# A nanobody against a Thermotogae heavy metal transport/detoxification protein

The target is a heavy metal transport/detoxification protein from Thermotogae, possibly a single domain of it.

Target sequence: MKVFIDGMTCNHCKIRVEKALAEIEGIKRAVVNLEGGFAVVETEKDIPVEVLKEVIENTGYTFVRIEN

Starting nanobody, numbered sequentially along the chain: QVQLVESGGGSVQAGGSLRLSCVASGDVDSIKNMGWFRQAPGKEREGVAALNTRDGTTYYADSVKGRFTVSLDNAKNTVYLQMNSLKPEDTALYYCAAARIFSRYFLLGNLKLYWGQGTQVTVSA

Here is the predicted structure of the unmutated complex.
Amino acid sequence: MKVFIDGMTCNHCKIRVEKALAEIEGIKRAVVNLEGGFAVVETEKDIPVEVLKEVIENTGYTFVRIEN
Amino acid sequence: QVQLVESGGGSVQAGGSLRLSCVASGDVDSIKNMGWFRQAPGKEREGVAALNTRDGTTYYADSVKGRFTVSLDNAKNTVYLQMNSLKPEDTALYYCAAARIFSRYFLLGNLKLYWGQGTQVTVSA
Repeated sequence: MKVFIDGMTCNHCKIRVEKALAEIEGIKRAVVNLEGGFAVVETEKDIPVEVLKEVIENTGYTFVRIEN
Repeated sequence: QVQLVESGGGSVQAGGSLRLSCVASGDVDSIKNMGWFRQAPGKEREGVAALNTRDGTTYYADSVKGRFTVSLDNAKNTVYLQMNSLKPEDTALYYCAAARIFSRYFLLGNLKLYWGQGTQVTVSA
């Protein structure tokens, strides 16, 4: 799935978001595309949207939406 | 890495009190949530109480609200669970748990957690 995130402007932003997403149970892999403003997230189970939103926003960026 | 060691479990009669302790060691600065889960025989592990280590905000399962209090001593890297008005239903193996990110959903088990080995609490009628 793709998770759209606003406000990521540098490589440190990418690393911060990837590390935070890696702390969610059931996420196998998360890779940020800075140019596209999204993370590609591979999951082993359904992740509640409210958990994704909270974790991303605690990094200092804005959760926008999910695309499957 | 983070290590968690629980203590303070034991046997008590209904209406009694116990205080559990959990000492964190290793990379303790990385810990953003700490709390307690429990597992009764034949049941799934469930969240009991937790706190945010930065601002001290606490969270409780409905079944323990008003009876249990979670607290943190930052100087000792120790989280406590004060358990009052204990019931036979509180009988379980109690686990300390920690997460490297903040979440108000910590007790739902949606985060990758560090776990202690558990301390037994037995409440007799």

All structures and binding changes described here are computed predictions, not experimental observations.

## CDR3 and the target's A22 to I27 segment

Trial 1 makes the substitution K112->V in the binder's CDR3. The lysine hydrogen-bonds to the backbone of target A22 and I27, packs against A22 through E25, and shares a main-chain hydrogen bond with E23. Per the model, binding drops sharply relative to the incumbent, here the starting design. The variant has no dependable pose, probably because valine has neither the reach nor the amino group to engage those backbone carbonyls.

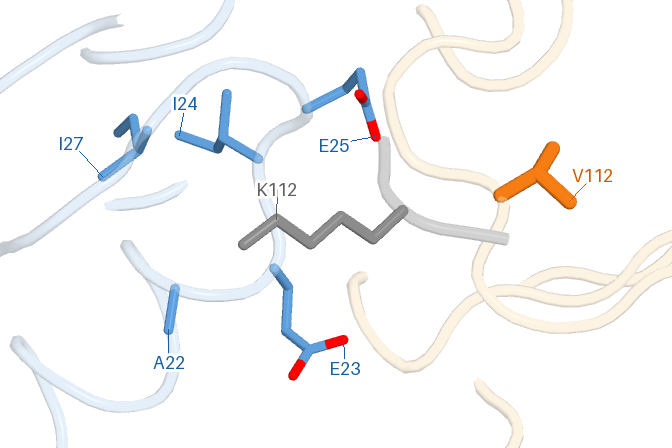
K112->V overlaid on the incumbent's pose near target A22 to E25 and I27, with the old side chain gray, the new one orange and target residues blue. These views use one predicted model apiece and draw its polar contacts as dashes; the text counts only contacts that most of the models share.

Trial 2 combines G109->M and L111->E. Binder G109 grazes target E25 and K45, while L111 brushes E23, I24 and E25. Carrying both, the binder is predicted to bind much worse than the incumbent, and it cannot be placed with confidence. A new carboxylate near two glutamates could be repelled, or the loop may need glycine's flexibility; the pair cannot separate these ideas.

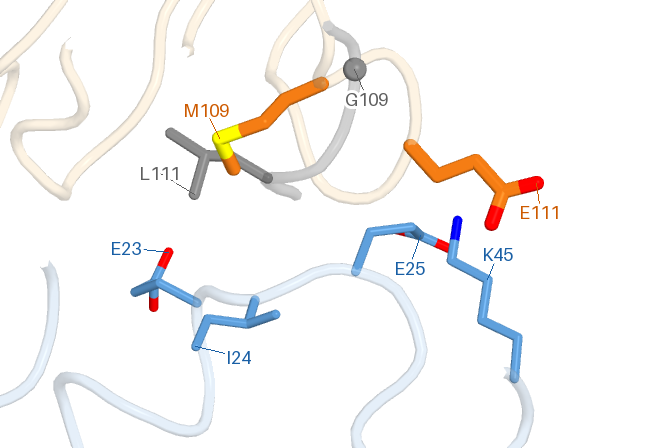
G109->M and L111->E overlaid on the incumbent's pose, with target E23, I24, E25 and K45.

Trial 3 examines S103->H with K112->Y. The binder's serine hydrogen-bonds to target E54, and its lysine holds the backbone at A22 and I27. Predicted binding is greatly diminished, with no reliable pose. Each substitution puts a ring in place of a hydrogen-bonding side chain of quite different shape, so either could be responsible.

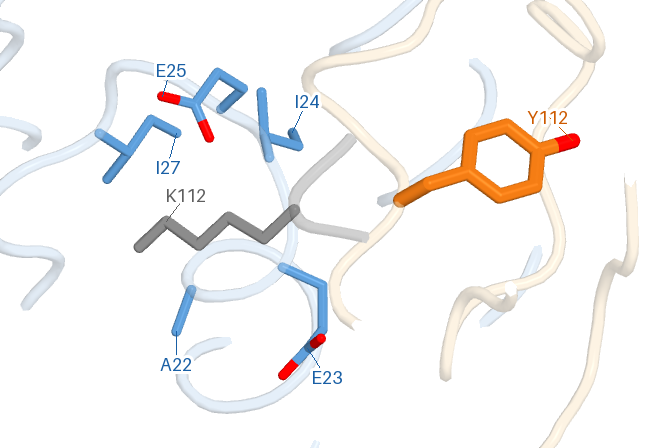
K112->Y overlaid on the incumbent's pose, beside target A22 to E25 and I27.

Trial 4 pairs R100->N with L111->K. Binder R100 packs against target E23 and forms a salt bridge with it, whereas L111 only skims E23 to E25. Modelled binding moves far below the incumbent's, and the placement is uncertain. Losing the arginine is a plausible cause, though the leucine may also help shape the loop.

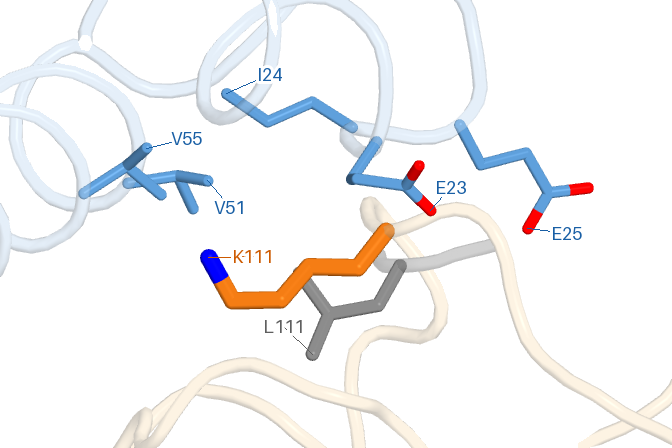
L111->K, with target E23, I24, E25, V51 and V55.

Trial 5 takes K112->Y alone, replacing the lysine that lies along target A22 to E25. This binder is expected to bind far worse than the incumbent and again finds no convincing pose. Tyrosine is thus enough to account for trial 3, leaving S103->H unjudged. Length and a hydroxyl apparently cannot stand in for a slender, positively charged side chain.

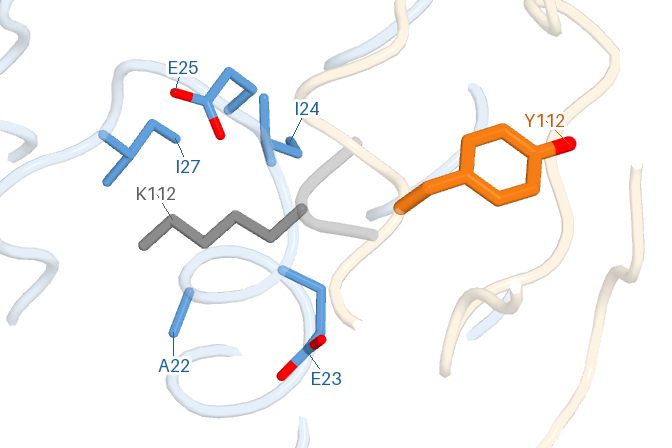
K112->Y as a single substitution, overlaid on the incumbent's pose near target A22 to E25 and I27.

## The N58 contact and CDR1

Trial 6 examines F102->M with G109->K. Binder F102 hydrogen-bonds through its backbone to target N58, and G109 sits lightly against E25 and K45. Binding is diminished in the prediction. M102 keeps the backbone bond, K109 merely grazes E25, and binder I101 gains packing on target A20. These contacts do not explain the loss, which might come from a change in the loop's preferred shape.

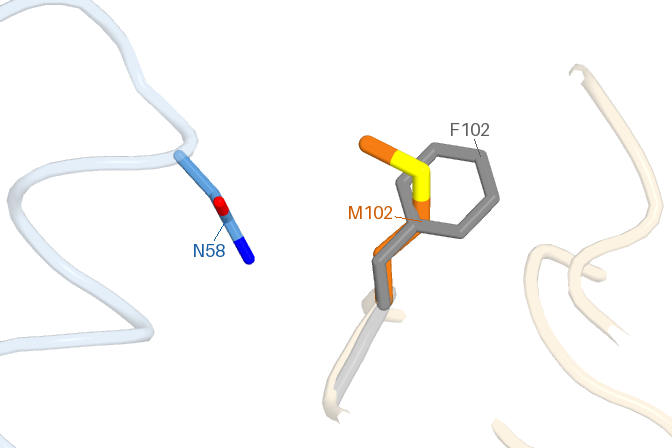
F102->M beside target N58.

Trial 7 makes N33->Q in the binder's CDR1, where the asparagine has no persistent contact with the target. Per the model, binding rises steeply, and this variant becomes the incumbent. Q33 makes no steady contact either, so there is no direct explanation at the interface. Position 33 often lies beneath CDR3 in nanobodies, and the longer amide may support that loop better, but this is conjecture.

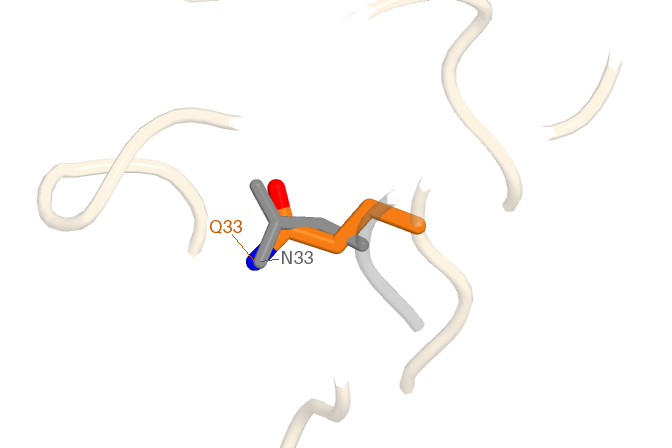
N33->Q, with no target residue near enough to be drawn.

## CDR3 along the target's helices

Trial 8 makes N110->L. The binder's asparagine packs against target V51 and forms a main-chain hydrogen bond with E25. Carrying leucine, the binder is predicted to bind much like the incumbent, which stays in place. Both contacts survive, suggesting that the amide is dispensable and that extra hydrophobicity alone buys little.

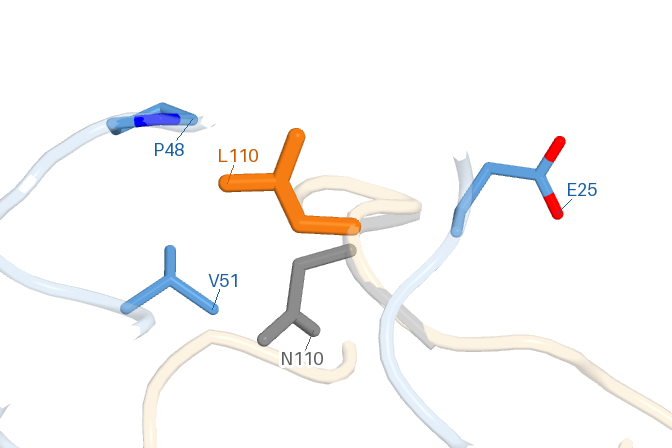
N110->L, with target E25, P48 and V51.

Trial 9 examines R100->I together with N110->R. In the incumbent, binder R100 packs against target E23, and N110 touches E25 and V51. Computed binding is strongly diminished. I100 still packs on E23, and R110 keeps both of the asparagine's contacts, so the contacts give no clear account. Removing a positive charge beside E23 could be costly, but this trial alone cannot assign the loss.

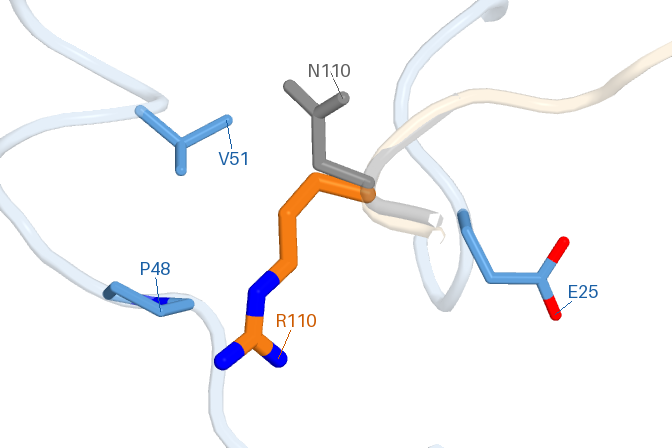
N110->R, with target E25, P48 and V51.

Trial 10 combines Y105->R and L111->M. The binder's tyrosine lies against E50, V51 and E54 on a target helix, and L111 lightly touches E23 to E25. Modelled binding falls a long way, and no trustworthy pose emerges. Arginine might seem suited to those glutamates, but the ring's flat packing surface may matter more. A contribution from the methionine cannot be excluded.

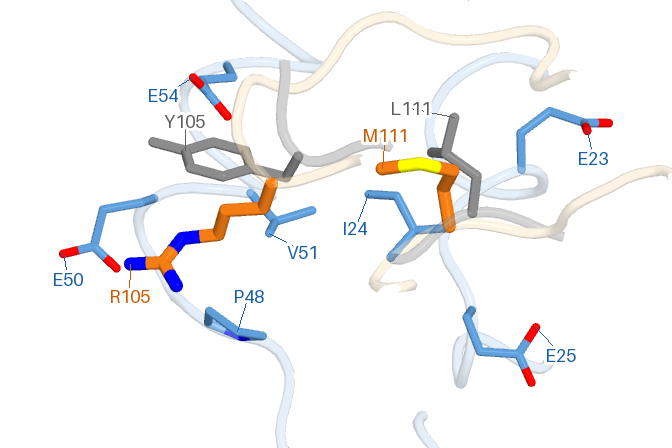
Y105->R and L111->M, with target E23 to E25, P48, E50, V51 and E54.

Trial 11 makes R104->T. The binder's arginine engages target E54 through both a salt bridge and a backbone hydrogen bond. With threonine, the binder is expected to bind about as well as the incumbent, and the substitution is not kept. T104 preserves the backbone bond, adds another hydrogen bond to E54 and packs against it. The salt bridge therefore looks replaceable, perhaps because exposed ion pairs gain little over being solvated.

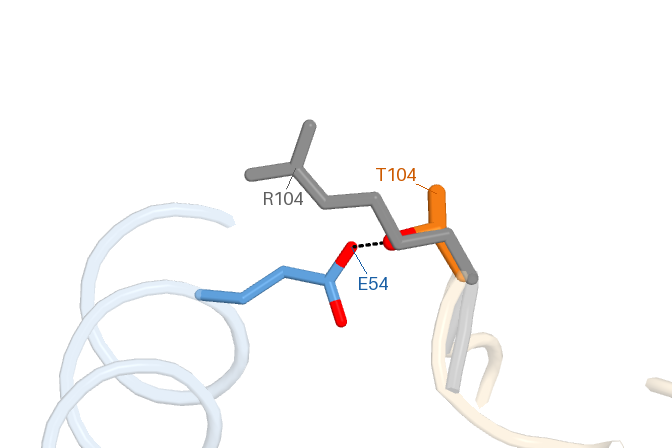
R104->T beside target E54.

Trial 12 examines I101->V. In the incumbent, this isoleucine packs against target A20, E23 and V55, spanning two helices. Predicted binding is severely diminished, and the pose becomes unreliable. Valine is only one carbon smaller, which suggests that the isoleucine fills this spot closely and needs its full length to do so.

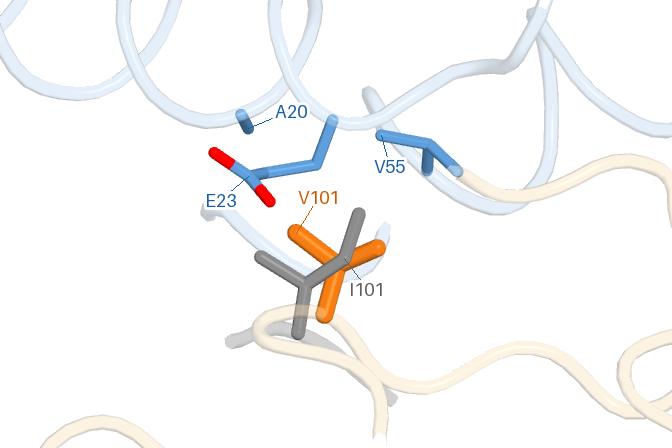
I101->V among target A20, E23 and V55.

Trial 13 makes N110->D, replacing the binder asparagine that contacts target E25 and V51. Per the model, binding moves sharply downward, with no well-defined complex. Aspartate is nearly the same shape as asparagine, and neutral leucine is tolerated, so the likely problem is negative charge close to E25 on an acidic surface.

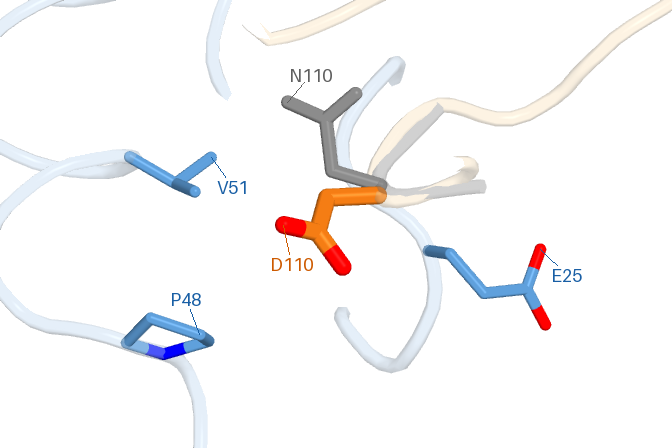
N110->D, with target E25, P48 and V51.

## The flanks of CDR3 near E25 and E54

Trial 14 makes K112->R, at the binder lysine that packs along target A22 to E25 and bonds to the backbone there and at I27. Carrying arginine, the binder is predicted to bind worse than the incumbent. R112 retains the hydrogen bonds and gains a salt bridge to E25, but packs only against E23. Positive charge probably explains why it keeps a pose where valine and tyrosine do not, while the broad guanidinium seems to fit less snugly than lysine's tip.

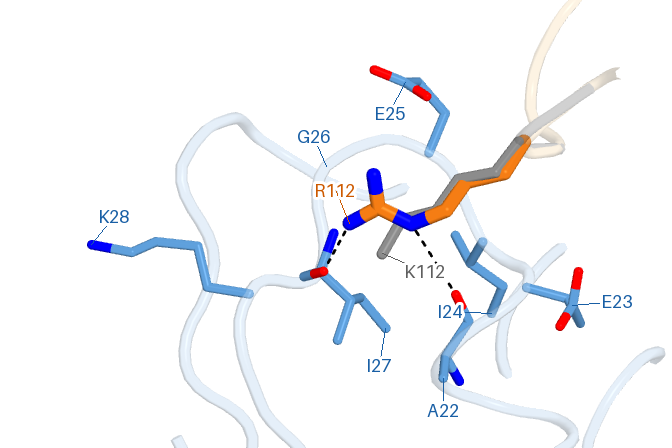
K112->R beside target residues A22 through K28.

Trial 15 examines N110->R by itself, again replacing the asparagine at target E25 and V51. Predicted binding is enhanced, and the variant becomes the incumbent. R110 keeps both contacts and adds packing on target P48, although binder K112 stops packing on E25. With aspartate unfavorable and leucine neutral, the gain plausibly reflects longer reach and positive charge, even without a salt bridge. It also points to R100->I as the likely liability in trial 9.

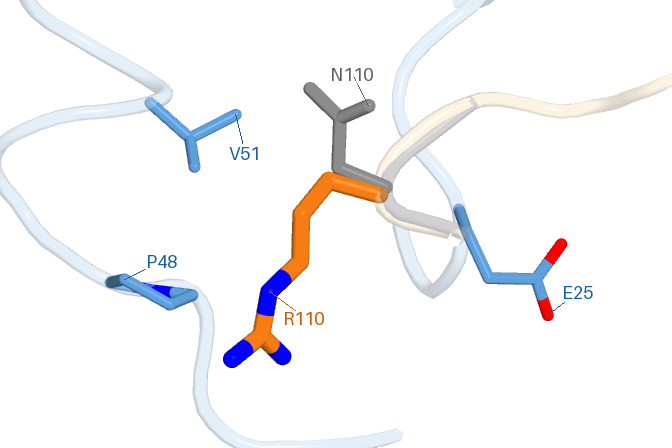
N110->R as a single substitution, with target E25, P48 and V51.

Trial 16 combines R104->K and L113->T. Binder R104 packs against target E54, with a salt bridge and a backbone hydrogen bond to it, while L113 has no lasting target contact. Modelled binding moves upward, and both substitutions are kept. K104 retains the packing and backbone bond without the salt bridge, and T113 likewise makes no steady contact. The contacts do not explain the gain, and neither substitution can be credited alone.

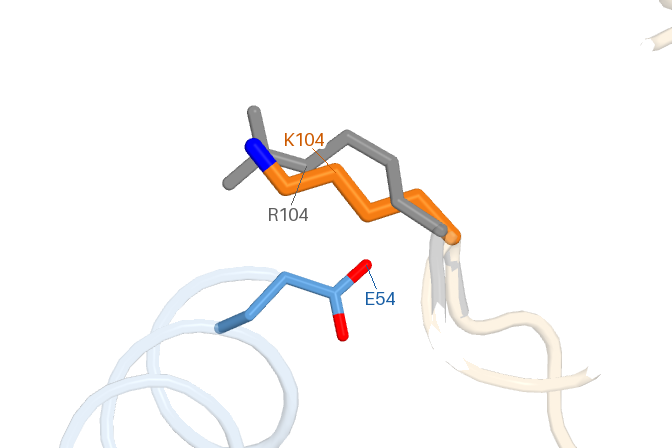
R104->K beside target E54.

## What the target wants from a binder

The best design overall carries N33->Q, R104->K, N110->R and L113->T. It has a confidently modelled interface and is predicted to bind far better than the starting nanobody.

Final sequence: QVQLVESGGGSVQAGGSLRLSCVASGDVDSIKQMGWFRQAPGKEREGVAALNTRDGTTYYADSVKGRFTVSLDNAKNTVYLQMNSLKPEDTALYYCAAARIFSKYFLLGRLKTYWGQGTQVTVSA

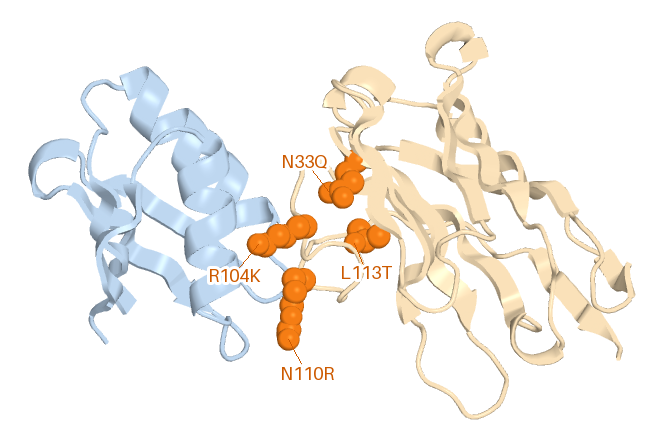
The final complex, with the target pale blue, the binder pale orange and the side chains that differ from the start as orange spheres.

The predictions favor a CDR3 that brings positive charge and closely fitted packing to an acidic face of the target. The clearest preferences are for lysine at binder position 112, engaging the target backbone at A22 and I27, and isoleucine at 101, against A20, E23 and V55. Arginine is favored at 110, where it reaches P48 and V51 while its backbone bonds to E25.

On less direct evidence, the predictions support keeping binder R100, salt-bridged to target E23 in the final model, and Y105 against E50, V51 and E54. Binder F102, S103 and K104 supply hydrogen bonds to target N58 and E54, and position 104 tolerates several polar side chains provided, it seems, that its backbone bond remains. Away from the contact surface, glutamine is strongly favored over asparagine at 33.

The substitutions to avoid, by these predictions, are an acid at binder position 110, a shorter side chain at 101, and valine, tyrosine or even arginine at 112. Every variant altering G109 or L111 also fares worse, though always alongside a second substitution. An extra salt bridge is no assurance of better predicted binding here, where fit and backbone hydrogen bonds appear to count for more.